Changing an antibody Fv at the surface of a frog cystatin

The target was a cystatin domain-containing protein from Hyloidea: MAGTTNEQAGEPIPHRLGGFGDEKPATEEIQEIVDSVKYDFLKQSGANATKFVALYYQSQVVAGTNYRIKVDIGGDCYCLEIFVPLPYTGNKPELTSYKKKETCKDVCHS

The starting binder was an antibody Fv: VH: QVQLVQSGAEVKKPGASVKVSCKASGYTFTLKNYNWVRQAPGQGLEWIGVISPFQDAPYLDQKFKDRVTITVDKSTSTAYMELSSLRSEDTAVYYCARSPMFDGYLDYWGQGTLVTVSS VL: EIVLTQSPATLSLSPGERATLSCRASESLDTIYGSELNWFQQKPGQPPKLLIHAASTLASGVPSRFSGSGSGTDFTLTISSLEPEDFAVYFCQQTNRGPSTFGGGTKVEIK

Predicted complex (target, then binder):
Amino acid sequence: MAGTTNEQAGEPIPHRLGGFGDEKPATEEIQEIVDSVKYDFLKQSGANATKFVALYYQSQVVAGTNYRIKVDIGGDCYCLEIFVPLPYTGNKPELTSYKKKETCKDVCHS
Amino acid sequence: QVQLVQSGAEVKKPGASVKVSCKASGYTFTLKNYNWVRQAPGQGLEWIGVISPFQDAPYLDQKFKDRVTITVDKSTSTAYMELSSLRSEDTAVYYCARSPMFDGYLDYWGQGTLVTVSS
Amino acid sequence: EIVLTQSPATLSLSPGERATLSCRASESLDTIYGSELNWFQQKPGQPPKLLIHAASTLASGVPSRFSGSGSGTDFTLTISSLEPEDFAVYFCQQTNRGPSTFGGGTKVEIK
Repeated sequence: MAGTTNEQAGEPIPHRLGGFGDEKPATEEIQEIVDSVKYDFLKQSGANATKFVALYYQSQVVAGTNYRIKVDIGGDCYCLEIFVPLPYTGNKPELTSYKKKETCKDVCHS
Repeated sequence: QVQLVQSGAEVKKPGASVKVSCKASGYTFTLKNYNWVRQAPGQGLEWIGVISPFQDAPYLDQKFKDRVTITVDKSTSTAYMELSSLRSEDTAVYYCARSPMFDGYLDYWGQGTLVTVSS
Repeated sequence: EIVLTQSPATLSLSPGERATLSCRASESLDTIYGSELNWFQQKPGQPPKLLIHAASTLASGVPSRFSGSGSGTDFTLTISSLEPEDFAVYFCQQTNRGPSTFGGGTKVEIK
């Protein structure tokens, strides 16, 4: 069974789908991603949000991008998993899962 | 106020290339997508493609895939479309139009760039 | 690719009359967020102007005499009482699936 992983030294890494990267502070673009799924999240979770502010995120390149985004909804914190497709007209981010966190301090892991 | 200002009219010969610019102002450039649409004289609208500056990812109608390149320059808030191997049927007004980051409706349009291809 | 068929090609009316413009899609444009159908107005020598998105949502600054309705494959733009500035060409656009496509247009002209 041949692996596809190459050592970082000595040889270029082939283009591949990667794992989730390090957690980063949310940007205006990340806020747009969470805003695009806000309705769907509220409908599915039944959560009562007084705000909806992305705090931190991680990303994983697929055919598109998977995001894990830590969101402060006022009193509660959630980790949202959102798939953002490549930019086809009409294709929208899809909320794939969510998990309530007791505090906004924990890193979003599966 | 939102503005999309395009480069000026071009006259080209068959086989040449043209590159049209679209300078955005009045908002954060990377929060929107940039679409290219053309309209031949007296004809309807034909969508060419879109690019997301955030994802740095273009999508083109298959009809244009071999001849069109769309790009952005984030440092100048400018979108570009280059059309190569020009033919007389490429004579049209070329529009840039912005869309929301995750929707396709075209809420603001540039003034248009007339590209004329003639021998 | 999704084909949009607009009818009629030309609609001849007088100011104050009601205009009803049709756009039919070759497949459903519905999503959980509404229908991916937009309407534009274009006057000679000008770029198109967005009127309606998501089938029925009025764009900012567009007069309330414009309304959009429909779902699935059948969509309608209505102008309740034509003003002189409404005599123009109207296009529908779908954004449900790439490549995005436009209808052939309906010209609303003065009778």

The target site joined a helix bearing E28, E29, E32, I33 and S36, strand residues T65, Y67 and V84, and the stretch from P85 to P93, with its helical turn at P87, Y88 and T89. Binder residues are marked VH or VL and numbered sequentially along each chain, not by an antibody scheme. All structures and binding effects here were computed and would need confirming by experiment.

The first candidate was VL Y33->G, removing a CDR-L1 ring that rested against target K92. Predicted affinity held steady. Glycine made no lasting contact, and packing on target T89 also fell away, so the ring appeared dispensable. The starting design remained the incumbent.

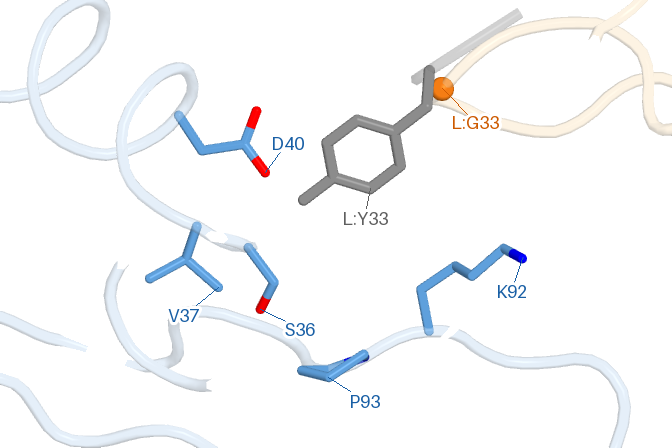
VL Y33->G near target K92 and P93, with the old side chain gray, the new one orange and target residues blue. Dashes in these pictures mark polar contacts in a single prediction; the text follows the consensus of the predictions, so the two can differ.

VH T30->D replaced a CDR-H1 threonine hydrogen-bonded to target E29. Predicted affinity diminished against the incumbent. Aspartate put a negative charge beside the glutamate, probably trading a hydrogen bond for repulsion.

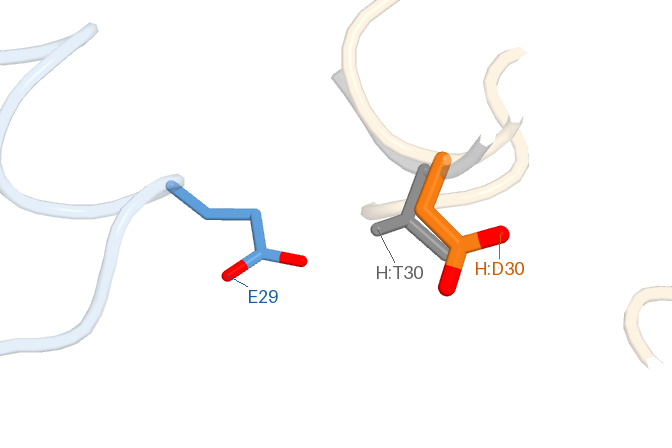
VH T30->D beside target E29.

VL E36->Y changed a salt-bridge partner of target K92. Modelled binding was preserved. Tyrosine lay against target G90 and K92, perhaps compensating for the loss of both this bridge and the one from VH D103.

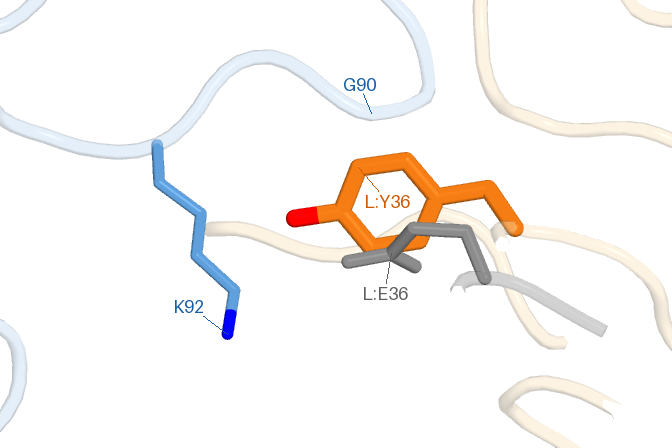
VL E36->Y with target G90 and K92.

VH D103->S removed the CDR-H3 side of that charge pairing with target K92. The modelled interaction kept the incumbent's strength. Serine found no steady partner and the VL E36 bridge also vanished, while VH W47 and V50 settled against target Y88. These exposed salt bridges seemed to add little.

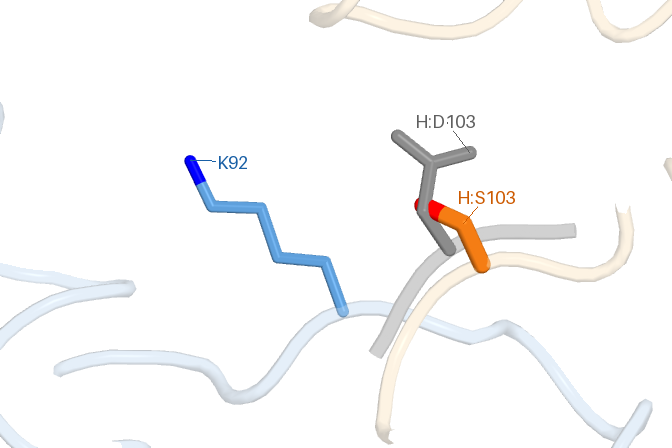
VH D103->S near target K92.

The next candidate combined VH V50->P, VH Y59->F and VL Y33->N. The valine had grazed target P87, while the tyrosines had packed on target Y88 and K92, respectively. Predicted affinity rose, making this the incumbent.

VH P50 nestled against target P87 and Y88, VH F59 stayed on Y88, and VL N33 made no steady contact. VH W47 switched from target T89 to Y88, VH Q55 replaced S52 and A57 against target P87, and VL G98 formed a backbone hydrogen bond with target T89. A snugger nonpolar seat for the turn may explain the gain, though no single change could be credited.

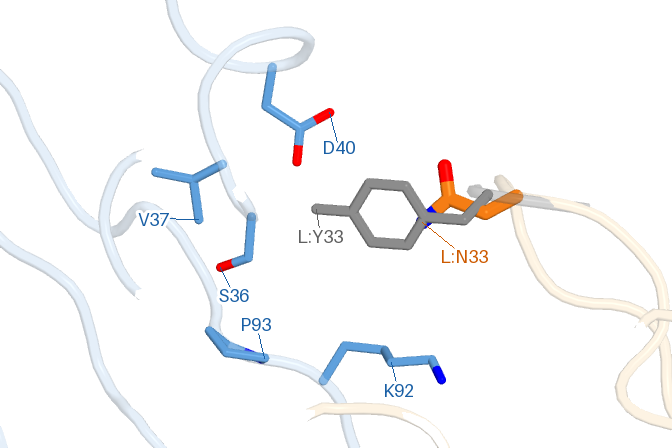
VL Y33->N near target K92 and P93.

VH F54->L changed a CDR-H2 ring touching target E29, I33 and Y67. Expected affinity improved, and this became the incumbent. Leucine kept E29 and I33, VH S52 returned to target P87, and VH Q55 left P87 to hydrogen-bond with target T65 and the V84 backbone. A smaller hydrophobic side chain may have let the loop seat better.

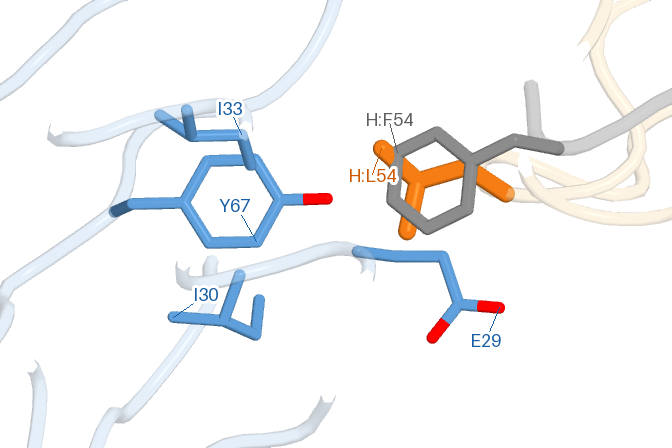
VH F54->L among target E29, I33 and Y67.

VL P99->T replaced a CDR-L3 proline lying against target Y88. Predicted binding was badly impaired. Threonine made no steady contact, VH W47 lost Y88 too, and VH Q55 lost target T65. Proline probably supplied both loop stiffness and a surface for the aromatic ring.

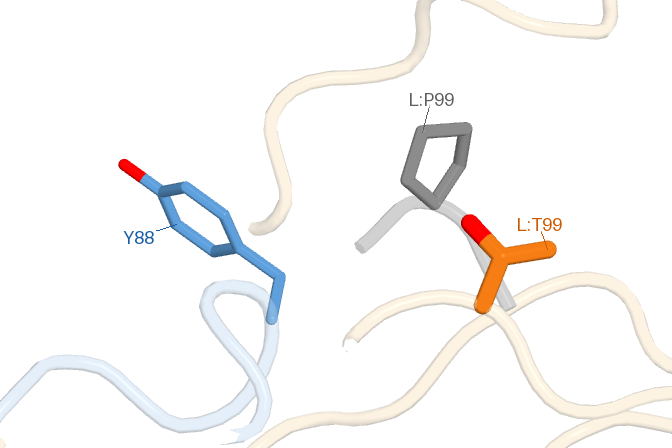
VL P99->T beside target Y88.

VH I51->L altered a residue that only brushed target P87. The modelled interaction lost much of its strength. Leucine had no lasting target contact, and VL E36, G98 and P99 lost their hold on target K92, T89 and Y88. Such distant losses suggested that isoleucine supported the binder's shape.

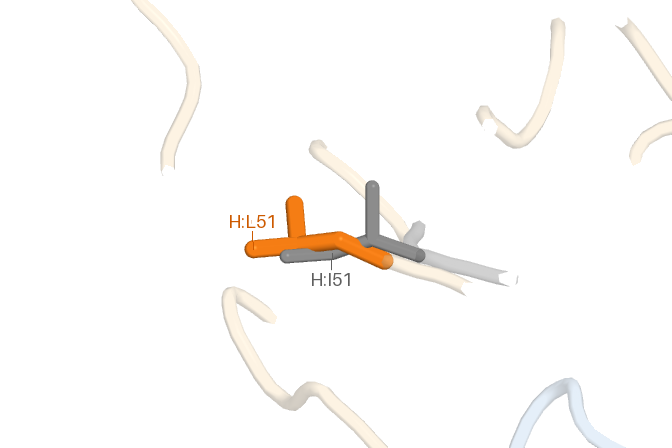
VH I51->L, with no target residue close enough to draw.

VH P50->W, VH F59->E and VL N96->Q came together. The proline had touched target P87 and Y88, the phenylalanine Y88, and the asparagine had skimmed target T89 and G90. Predicted affinity fell steeply. No reliable pose emerged, so crowding and charge around Y88 were only possible explanations.

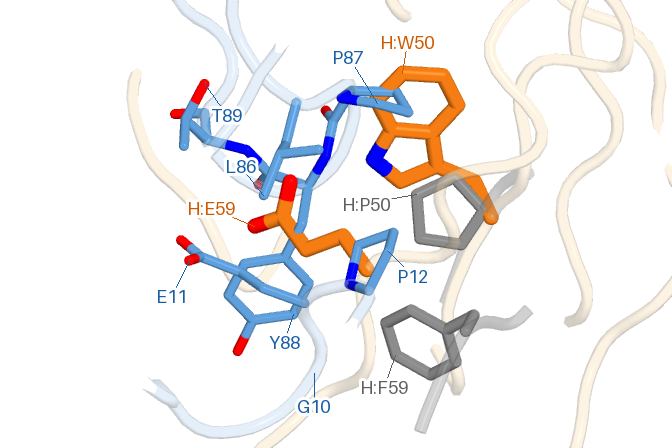
VH P50->W and F59->E near target P87 and Y88, with the variant laid onto the earlier pose.

Another candidate joined VH L31->K, P50->T and F102->M. The leucine had rested on target E28 and E29, and the proline on P87 and Y88. The phenylalanine had packed among target E32, I33, S36, V84 and P93, its backbone hydrogen-bonded to K92. Expected affinity diminished greatly. The pose was too uncertain to interpret; losing nonpolar packing was a plausible cause, but the changes could not be separated.

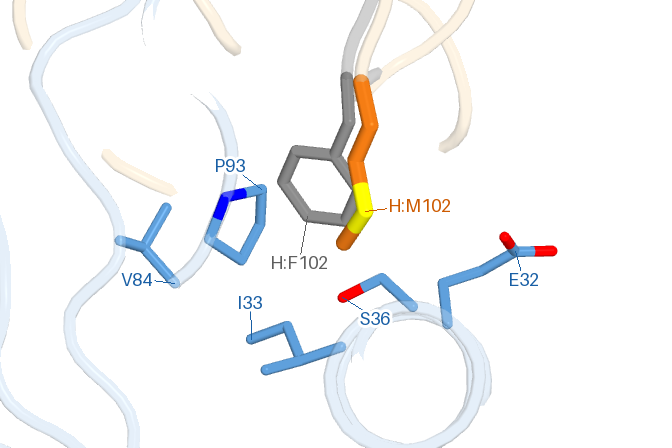
VH F102->M among target I33, V84 and P93, with the variant laid onto the earlier pose.

VL E36->Q neutralized the glutamate paired with target K92. Predicted binding was preserved, and the incumbent stayed. Glutamine hydrogen-bonded to the lysine instead, suggesting, as tyrosine had, that charge was optional here.

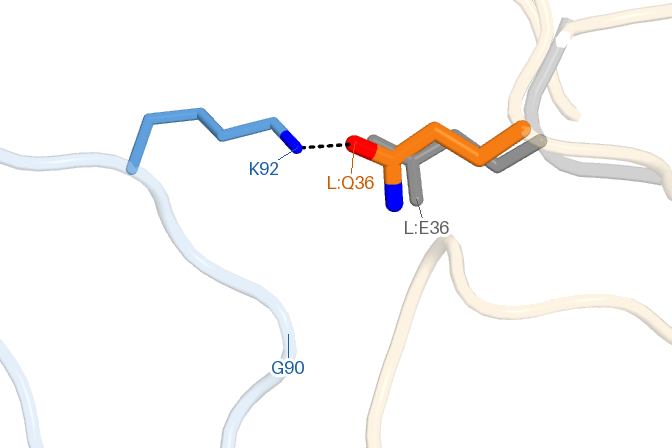
VL E36->Q with target G90 and K92.

VH F59->N removed a ring packed on target Y88. The modelled interaction weakened sharply. Asparagine still reached Y88, but a small polar amide was probably a poor substitute for a broad aromatic face.

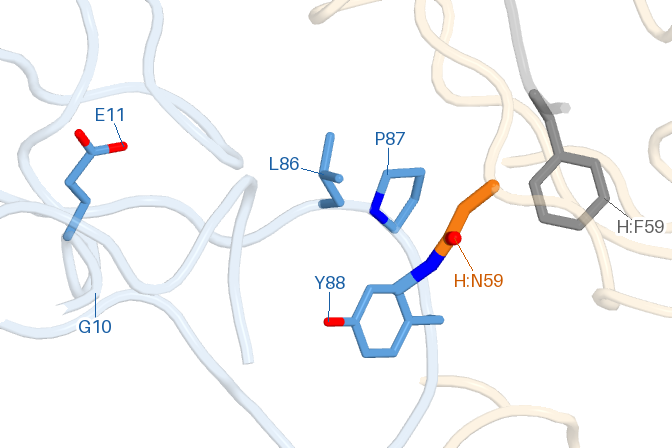
VH F59->N near target P87 and Y88.

VH P58->S changed a proline with no steady target contact. Predicted affinity dropped far below the incumbent's. The pose shifted, with serine grazing target N6 and P87. VH A57 and VL T95 gained contacts on the turn, but VL G98 and P99 lost theirs. Proline may have been holding CDR-H2 in shape.

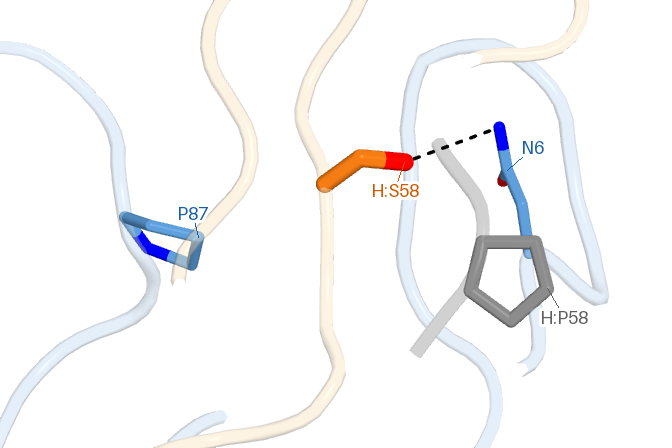
VH P58->S near target N6 and P87, with the old binder laid onto the new pose.

VH L31->F enlarged the side chain resting on target E28 and E29. Expected affinity was much diminished. Phenylalanine touched the same glutamates, so the contacts did not explain the loss.

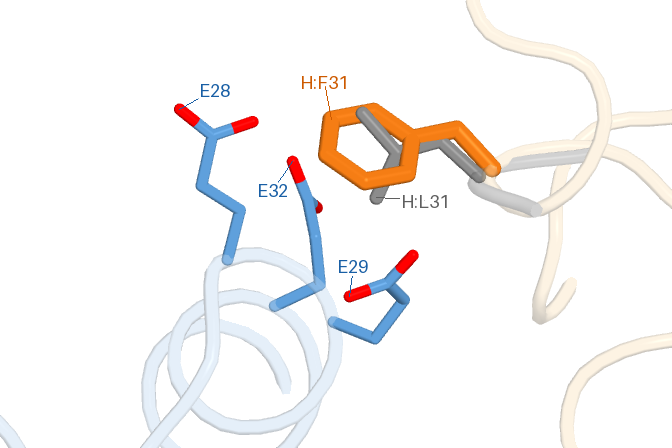
VH L31->F beside target E28, E29 and E32.

VH L54->H replaced the leucine against target E29 and I33. Modelled binding was severely impaired. Histidine kept only E29, and VL contacts with target Y88, T89 and K92 were lost. Its polar ring probably suited I33 less well than either leucine or phenylalanine.

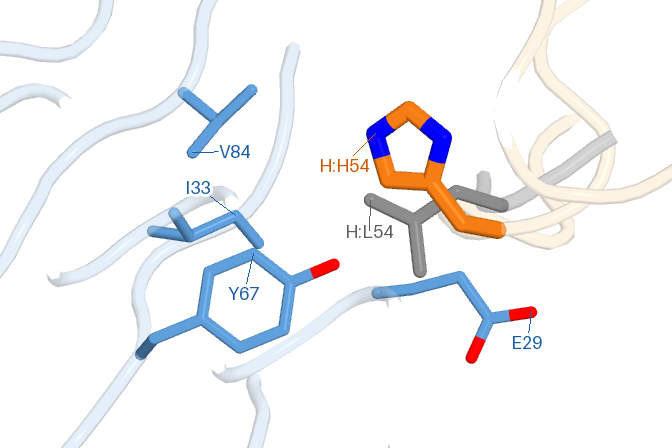
VH L54->H among target E29, I33 and Y67.

VL G98->N added a side chain where the backbone had hydrogen-bonded to target T89. The predicted interaction lost considerable strength. Asparagine bonded to the backbone of target P87 and Y88 and packed on Y88 and T89. However, VH W47 and VL P99 lost Y88, and VH Q55 lost target T65. The new contacts apparently displaced better ones.

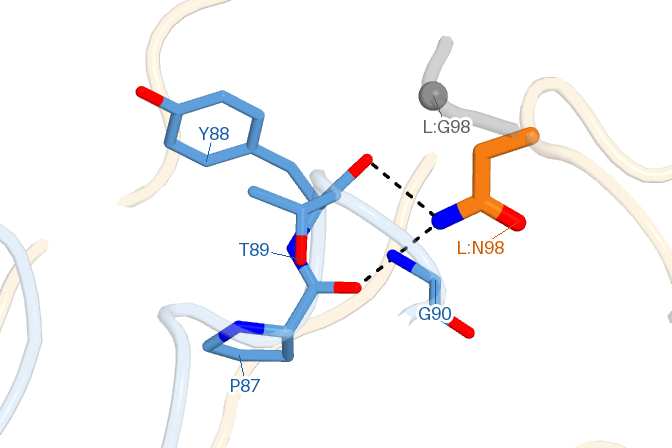
VL G98->N beside target P87, Y88 and T89.

VH S52->F enlarged a small residue against target P87. Predicted affinity fell sharply. Phenylalanine still touched P87, but the pose moved, VH L54 left target I33, and VH Q55 lost its bonds to target T65 and V84. The ring was probably too bulky for the gap.

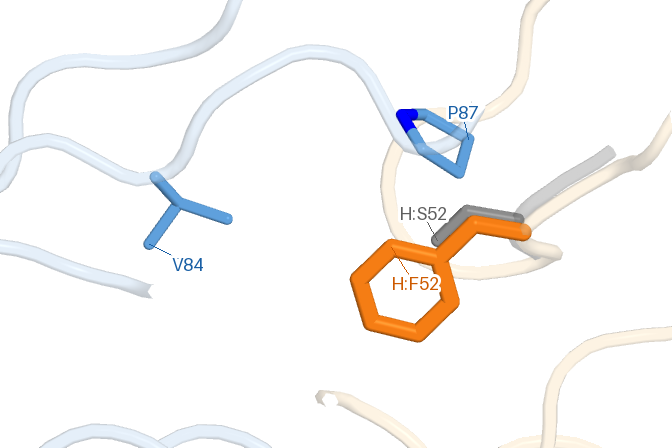
VH S52->F near target V84 and P87.

VL P99->A trimmed the proline packed on target Y88. Expected affinity was greatly diminished. Alanine scarcely reached the tyrosine, which, together with the threonine result, pointed to a need for proline's ring.

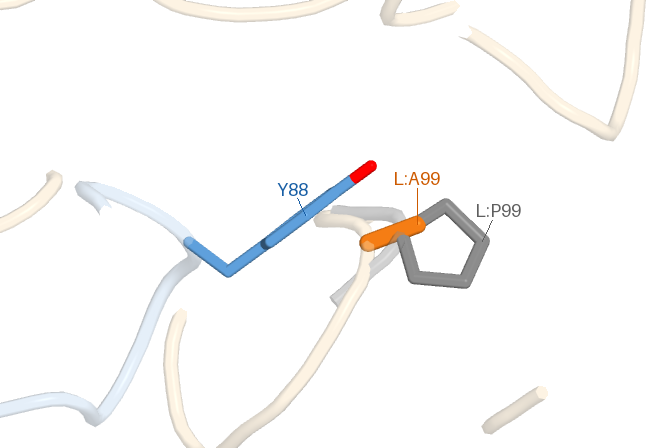
VL P99->A beside target Y88.

The best design carried VH V50->P, F54->L and Y59->F with VL Y33->N. It was predicted to bind far better than the start, with a confidently modelled interface.

Its sequence was: VH: QVQLVQSGAEVKKPGASVKVSCKASGYTFTLKNYNWVRQAPGQGLEWIGPISPLQDAPFLDQKFKDRVTITVDKSTSTAYMELSSLRSEDTAVYYCARSPMFDGYLDYWGQGTLVTVSS VL: EIVLTQSPATLSLSPGERATLSCRASESLDTINGSELNWFQQKPGQPPKLLIHAASTLASGVPSRFSGSGSGTDFTLTISSLEPEDFAVYFCQQTNRGPSTFGGGTKVEIK

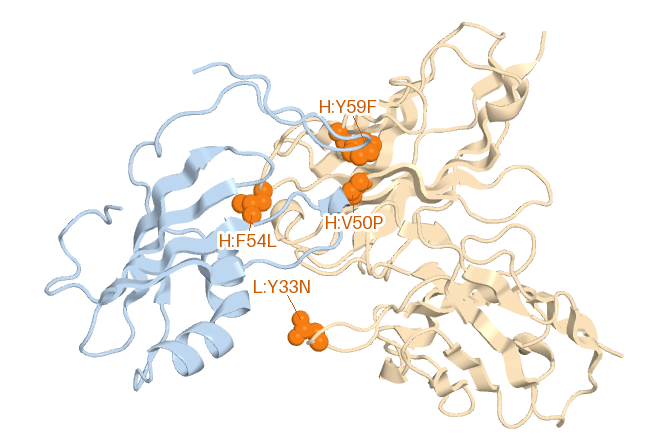
The final complex, with the target pale blue, the binder pale orange and side chains differing from the start as orange spheres.

The predictions favored a close nonpolar cradle for target P87 and Y88, built from VH W47, P50, an aromatic at VH 59 and VL P99. They favored small neighbors: serine at VH 52 and glycine at VL 98, whose backbone bonded to target T89. Along the target helix, they preferred leucine at VH 31 and 54 and threonine at VH 30, facing E29. VH M101 and F102 packed on the helix and VH Q55 bonded to target T65 and V84, though none was tested alone.

Around target K92, side chains and salt bridges appeared negotiable. The predictions argued against negative charge beside target E29, polar replacements against I33 or Y88, extra bulk at VH 31, VH 52 or VL 98, and disturbing VH I51 or P58, which seemed to support the interface while hardly touching the target.